Residue changes in a 63-residue helical minibinder against a Bacteroidota SRPBCC family protein

The target is an SRPBCC family protein from Bacteroidota, possibly one domain of a longer chain.

Target sequence: MRKSTTQTISISVQYDMVFEYISNPLTQKEWAINFIKDVKKVDNSFIAITPFGEIPLAFKSDKEMGIIDIILGGGEPIPTRLIKNNGGCEYVFTLFQPKEMPDSVWENEGIPGLIEELKALKSILERK

Starting binder, the first reference: QPNPFEGLDLYDMISFMPALVRLARKLMAKGPDDPEVREELRRVRAIMKELEEAIRRRAREMQ

Predicted structure:
Amino acid sequence: MRKSTTQTISISVQYDMVFEYISNPLTQKEWAINFIKDVKKVDNSFIAITPFGEIPLAFKSDKEMGIIDIILGGGEPIPTRLIKNNGGCEYVFTLFQPKEMPDSVWENEGIPGLIEELKALKSILERK
Amino acid sequence: QPNPFEGLDLYDMISFMPALVRLARKLMAKGPDDPEVREELRRVRAIMKELEEAIRRRAREMQ
């Protein structure tokens, strides 16, 4: 069983706007994981442009249920959820420790890195 | 010689890299002139290079 972290962040922006922003593959470069430089649309698909190559990017999302699953490279979904909280929302992001990553790197870089990215997302969205 | 990351799925490869980038930045901030810091940074960069090669190869296979 892998170690995991579930991080949450409160975003003082109404649900529909936050959902549309986070579930849009084209905005991922603005807040997401430290290495996405751009996203391009190719026919009905999206490609993440990274320093290490072009990687398929897909979203499986459901606005009513608050589901935003992020799929990189056709792999296992990264589960995220958006939850209404009056005039704002809570964004929930579960990340699993990568296989072969030392525990010290996970604790000192992996988890804090996710927290940093969620704070950037909040800042961008609350800037309006 | 086998790349130790070739057995990982793409999620493991991709999600590993941001943590390594953060670690490299912290080592640079400590002062790369310290021999201990220089050696640790060398090791981190070598791991990043092996991981990059594995990611690039896997991405080509999906094309």

Everything below, structures and binding outcomes alike, was computed; none of it comes from an assay.

Step 1. The change was R56E, in the binder's second helix. R56 sat at the edge of the interface, making only slight contact with target F52 and G53. Grafting R56E onto the reference was predicted to leave its grip on the target essentially unchanged, so the reference stayed as it was. E56 had no lasting contact with the target in the model. Swapping a positive charge for a negative one probably mattered little because the original side chain was doing so little there.

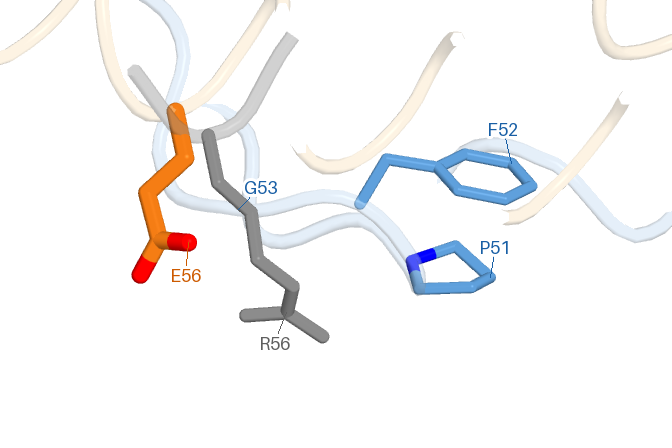
Close-up of R56E near target P51, F52 and G53, with the old side chain in gray, the new one in orange and the target's residues in blue. Dashes in these pictures mark polar contacts in a single prediction; only those that persist from model to model count as bonds in the text.

Step 2. The change was F16L, in the first helix. F16 lay against target P98, E100 and M101, part of a loop that runs past this face of the binder. With F16L in place, predicted binding was weaker than for the reference, and the change was dropped. L16 still reached P98 and M101 but no longer E100. Leucine is greasy too, but it is smaller than phenylalanine and has no aromatic ring, so it likely covered less of this loop.

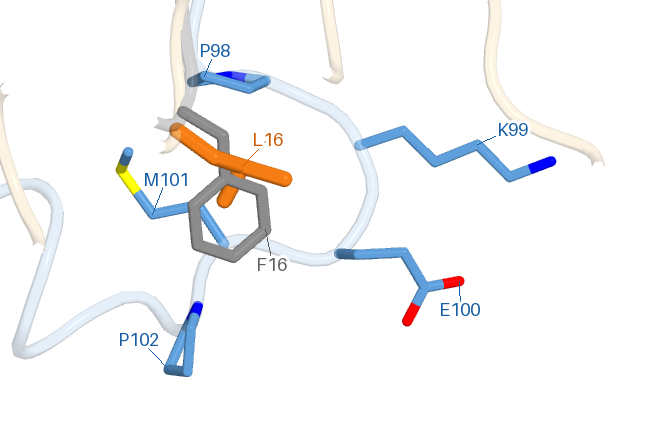
Close-up of F16L beside target P98, K99, E100, M101 and P102.

Step 3. The change was L8K, in the loop just before the first helix. L8 rested on target K99 and E100, two residues of opposite charge. The model estimated that L8K made about no difference to binding, and the reference was kept. K8 made only light contact with E100 and lost K99, while nearby F5 of the binder moved onto E100. A lysine could be drawn to E100 but repelled by K99, which may be why the swap brought no net gain.

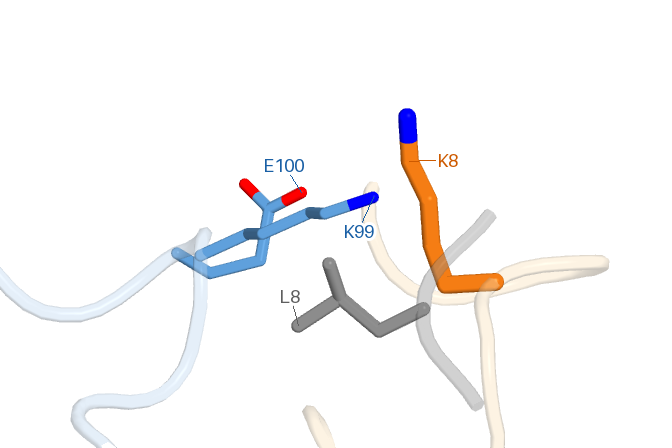
Close-up of L8K near target K99 and E100.

Step 4. The change was D12I, in the first helix. D12 was among the busiest binder residues: it formed a salt bridge with target R2, lay against P98 and K99, and hydrogen-bonded to the backbone of K99. Should D12I be adopted, the target was expected to be held far more weakly, so D12 was retained. With I12 the model could not settle on a reliable arrangement of the two chains, so there are no new contacts to interpret. Isoleucine has neither the charge to pair with R2 nor a polar group to hydrogen-bond, which probably accounts for much of the loss.

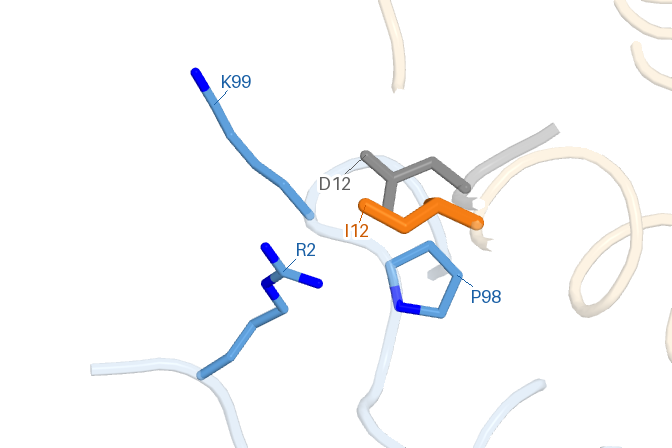
Close-up of D12I beside target R2, P98 and K99.

Step 5. The change was L23A, farther along the first helix. L23 touched the target at one residue, E109, which lies on a target helix. Grafting L23A onto the reference was predicted to leave its hold on the target about the same, and the change was not carried forward. A23 still touched E109. A greasy side chain has little to offer a charged glutamate, so trimming it to alanine probably cost little.

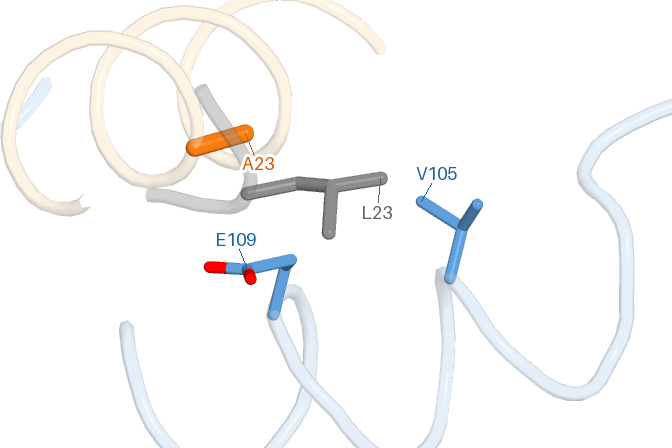
Close-up of L23A near target V105 and E109.

Step 6. The change was D12G, at the residue that paired with target R2 and also met P98 and K99. With D12G in place, binding was predicted to be weaker than for the reference, and D12 stayed. G12 kept only a faint contact with P98; the salt bridge and the hydrogen bond to K99 were gone. Glycine has no side chain to supply either one, which is the likely reason for the drop.

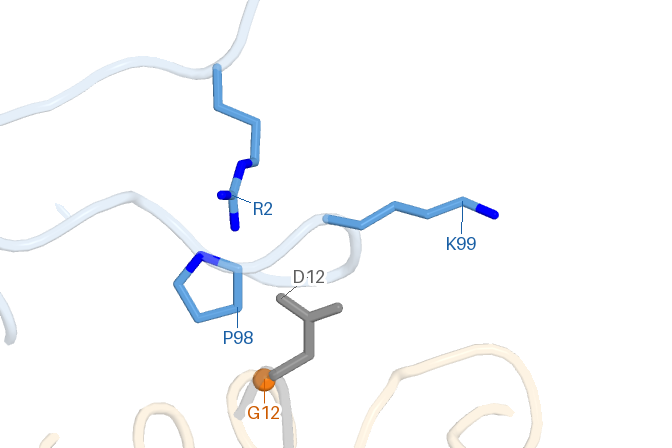
Close-up of D12G beside target R2, P98 and K99.

Step 7. The change was I14V, in the first helix. I14 sat against target F35, I55 and L72, a greasy patch. The model estimated that I14V left binding about where it was, and the reference did not change. V14 touched the same three target residues. Valine is only slightly smaller than isoleucine and just as nonpolar, so it could plausibly fill the same role.

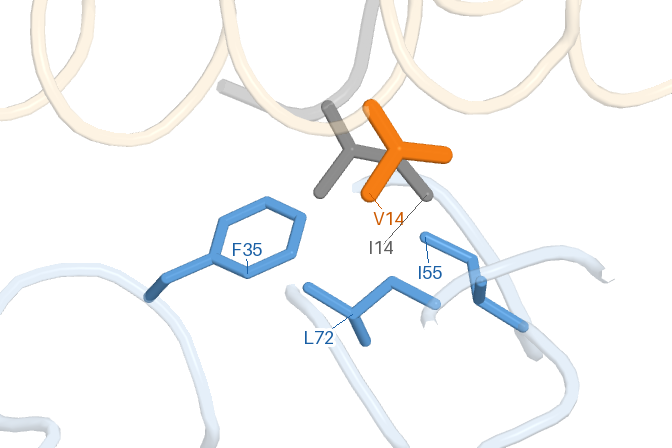
Close-up of I14V against target F35, I55 and L72.

Step 8. The change was L10R, at the start of the first helix. L10 leaned on target G73, in a glycine-rich loop. Should L10R be adopted, the target was expected to be held about equally tightly, and the change was set aside. R10 hydrogen-bonded to the backbone of G73 and G74. These polar contacts probably made up for the lost greasy one, leaving little net difference.

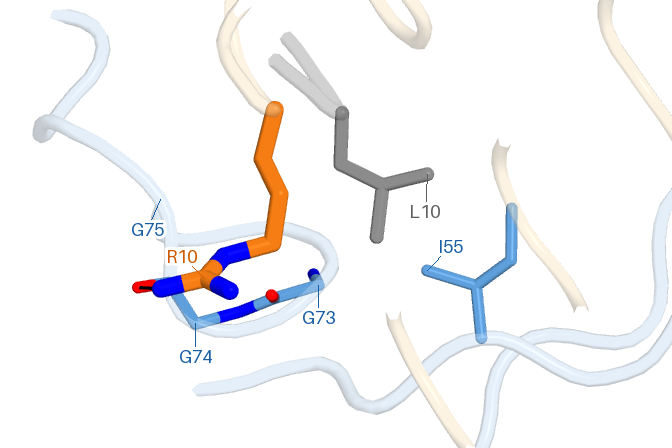
Close-up of L10R near target I55, G73, G74 and G75.

Step 9. The change was D12T, replacing the aspartate that bridged to target R2 and hydrogen-bonded to the backbone of K99. Grafting D12T onto the reference was predicted to loosen its grip on the target by a wide margin, so D12 remained. As with isoleucine, the model gave no dependable placement of the binder, and no contacts can be read from it. Threonine can hydrogen-bond but carries no charge, which suggests that the negative charge matters here. Why threonine and isoleucine fared worse than glycine is not something the contacts explain.

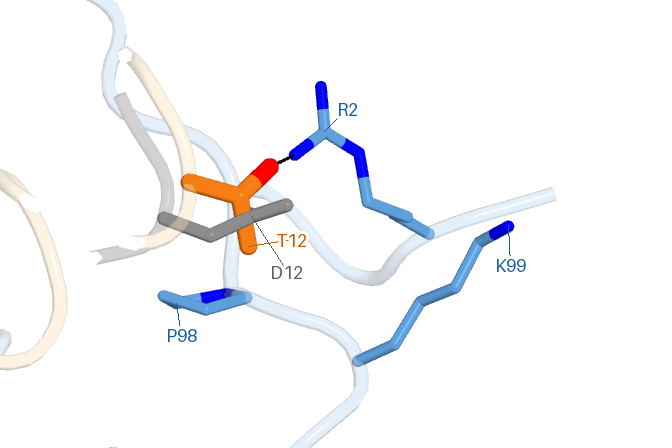
Close-up of D12T beside target R2, P98 and K99.

Step 10. The change was S15F, in the first helix. S15 was a small polar residue that only grazed target P98 and M101. With S15F in place, predicted binding was far stronger than for the reference, and the design carrying S15F became the new reference. F15 settled against target I78 and L95, two greasy strand residues that S15 had not touched. In the same model, binder K26 gained a hydrogen bond to the backbone of N108. The likely reason for the gain is that a large aromatic side chain buried nonpolar surface that serine could not reach.

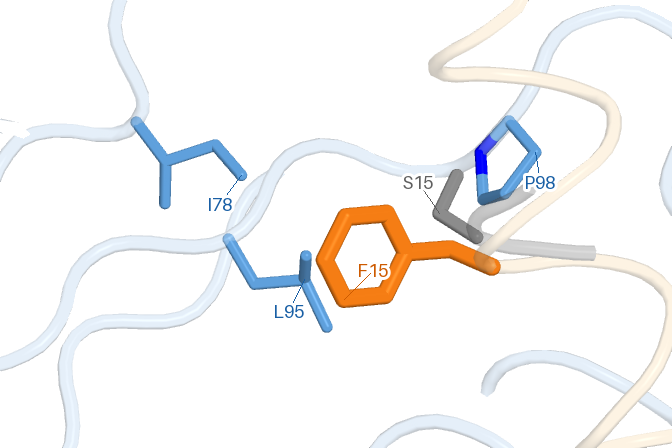
Close-up of S15F near target I78, L95 and P98.

Step 11. The change was A19L, one helical turn after F15. A19 was a small residue resting against target E109. The model estimated that A19L greatly diminished binding, and the reference kept its alanine. L19 actually touched more of the target, reaching M101 and G110 as well as E109. Elsewhere, though, Y11 lost F96, D12 lost its packing against K99, and R22 lost its packing against E109. The extra bulk may have pushed the helix away from its better contacts.

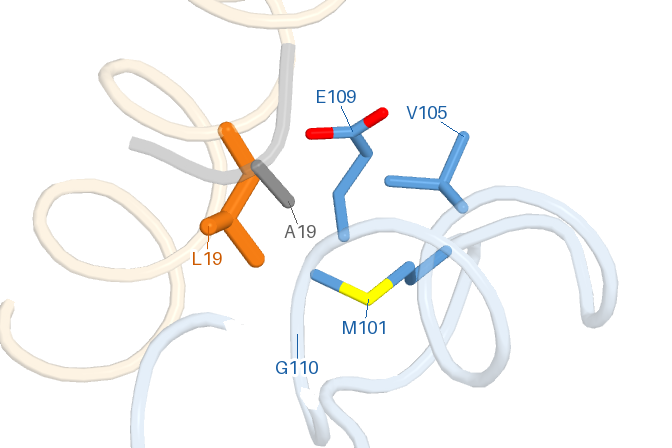
Close-up of A19L near target M101, V105, E109 and G110.

Step 12. The change was I14R, made where I14 touched target F35 and L72 in the current reference. Should I14R be adopted, the target was expected to be held about as tightly as before, and the reference was unchanged. R14 kept both of those contacts and added a salt bridge with target E117. Arginine's long carbon chain can lie along greasy residues while its charged end pairs with an acid, which may be how it stood in for isoleucine.

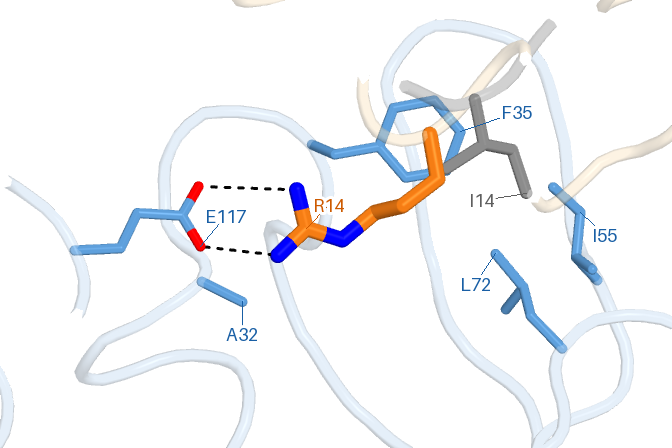
Close-up of I14R near target A32, F35, I55, L72 and E117.

Step 13. The change was P18Q, in the first helix. P18 made only marginal contact with target N34. Grafting P18Q onto the reference was predicted to improve its grip on the target, and the design with S15F/P18Q became the new reference. Q18 lay against both N34 and F35. Other contacts shifted too: binder D9 gained a hydrogen bond to the backbone of E76, while Y11 gave up F96 and took on L72. Glutamine is longer and more polar than proline, which probably suits a spot beside an asparagine.

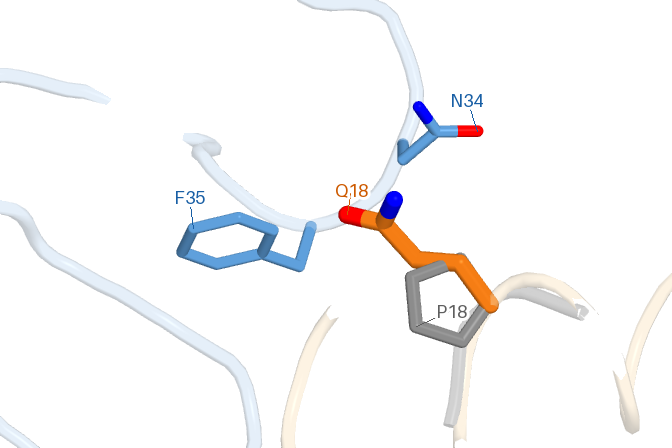
Close-up of P18Q beside target N34 and F35.

Step 14. The change was E52I, in the binder's second helix. E52 lay against the aromatic ring of target F52. With E52I in place, predicted binding was about the same as for the reference, so the change was not kept. I52 barely met target F52, and binder R56 lost a hydrogen bond to the backbone of P51. A greasy residue might be expected to suit a phenylalanine, but here it did not settle closely against it, and the contacts do not show why.

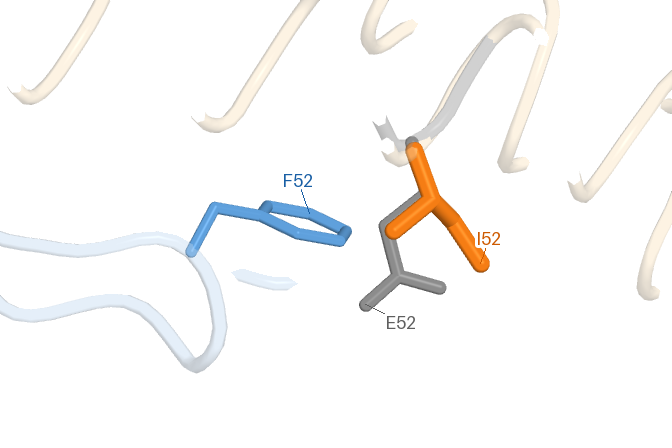
Close-up of E52I near target F52.

Step 15. The change was Q18H, at the position where Q18 touched target N34 and F35. The model estimated that Q18H did not appreciably change binding, and glutamine stayed in the reference. H18 kept N34 but exchanged F35 for I33. Histidine is also polar, so it could plausibly sit beside N34 much as glutamine did.

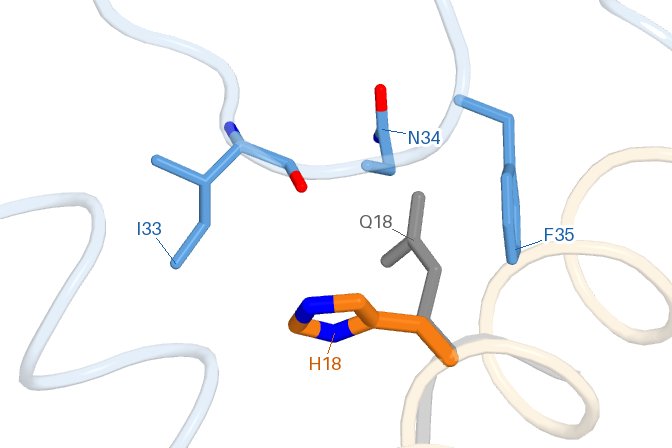
Close-up of Q18H near target I33, N34 and F35.

Step 16. The change was I55L, in the second helix, where binder I55 rested on target F52. Should I55L be adopted, the target was expected to be held about equally tightly, and the reference was left alone. L55 kept the contact with F52. The two side chains are the same size and equally greasy, differing only in shape, so a near-neutral result is unsurprising.

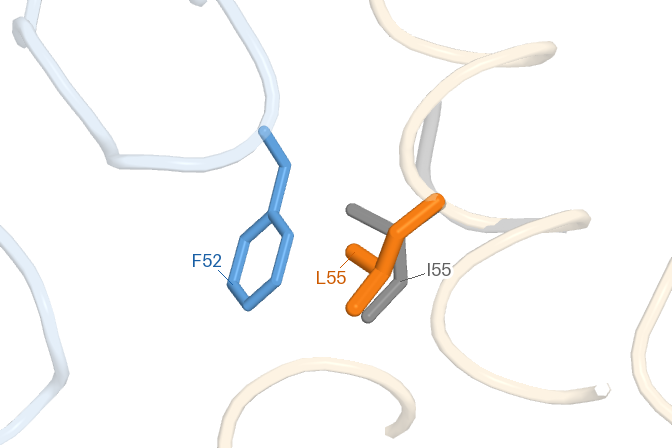
Close-up of I55L against target F52.

Step 17. The change was F16K. In the current reference F16 covered target E100, M101 and P102. Grafting F16K onto the reference was predicted to loosen its grip on the target severely, and F16 was retained. K16 hydrogen-bonded to the backbone of E100 and still touched M101, but P102 was lost. Y11 and D12 gained hydrogen bonds to the target backbone, yet the predicted loss was large all the same. Replacing a greasy aromatic ring with a charged, flexible chain probably gave up more than the new polar contacts returned.

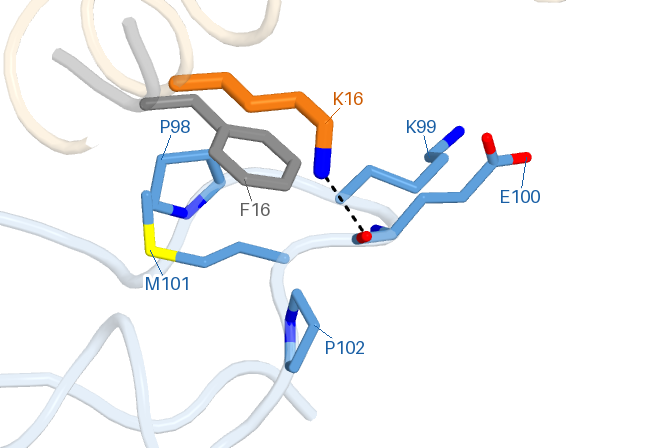
Close-up of F16K beside target P98, K99, E100, M101 and P102.

The overall best was the design from step 13, the start plus S15F/P18Q, and its predicted binding was far stronger than the start's.

Final sequence: QPNPFEGLDLYDMIFFMQALVRLARKLMAKGPDDPEVREELRRVRAIMKELEEAIRRRAREMQ

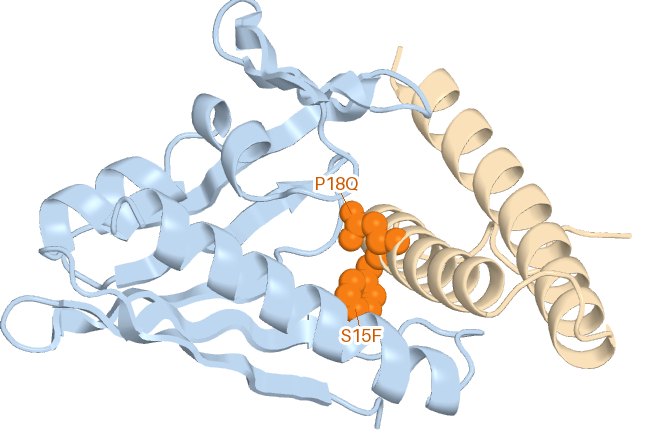
The whole final complex, with the target in pale blue, the binder in pale orange and the side chains that differ from the start as orange spheres.

What the predictions favor is a first helix that does most of the work. Position 12 should be an aspartate: it pairs with target R2, and isoleucine, threonine and glycine were all predicted to bind less well. Position 16 favors a large aromatic against the target's 98–102 loop, since leucine was weaker and lysine much weaker. Position 15 also favors a large aromatic. In the final model F15 touches L95, P98, M101, W106 and G110, though only serine and phenylalanine were compared there.

Position 18, beside target N34, favors a polar side chain: glutamine was predicted to beat proline, and histidine roughly matched glutamine. Position 19 is best kept small, because leucine was costly even though it made more contacts. Binder R22 and K26 form salt bridges with target E109, and R22 also reaches E116. That looks like sensible charge pairing, but neither residue was varied, so their importance is untested.

Other positions looked forgiving. At 14, isoleucine, valine and arginine came out about equal, and the single swaps tried at 8, 10, 23, 52, 55 and 56 made little predicted difference. The arginine at 14 was tested only after S15F was in place, and the swaps at 52 and 55 only after P18Q as well, so those results may depend on that background.

The things to avoid are losing the negative charge at 12, shrinking or charging the aromatic at 16, and adding bulk at 19. More contacts did not always mean stronger predicted binding, so a new contact is best weighed against what its neighbors lose.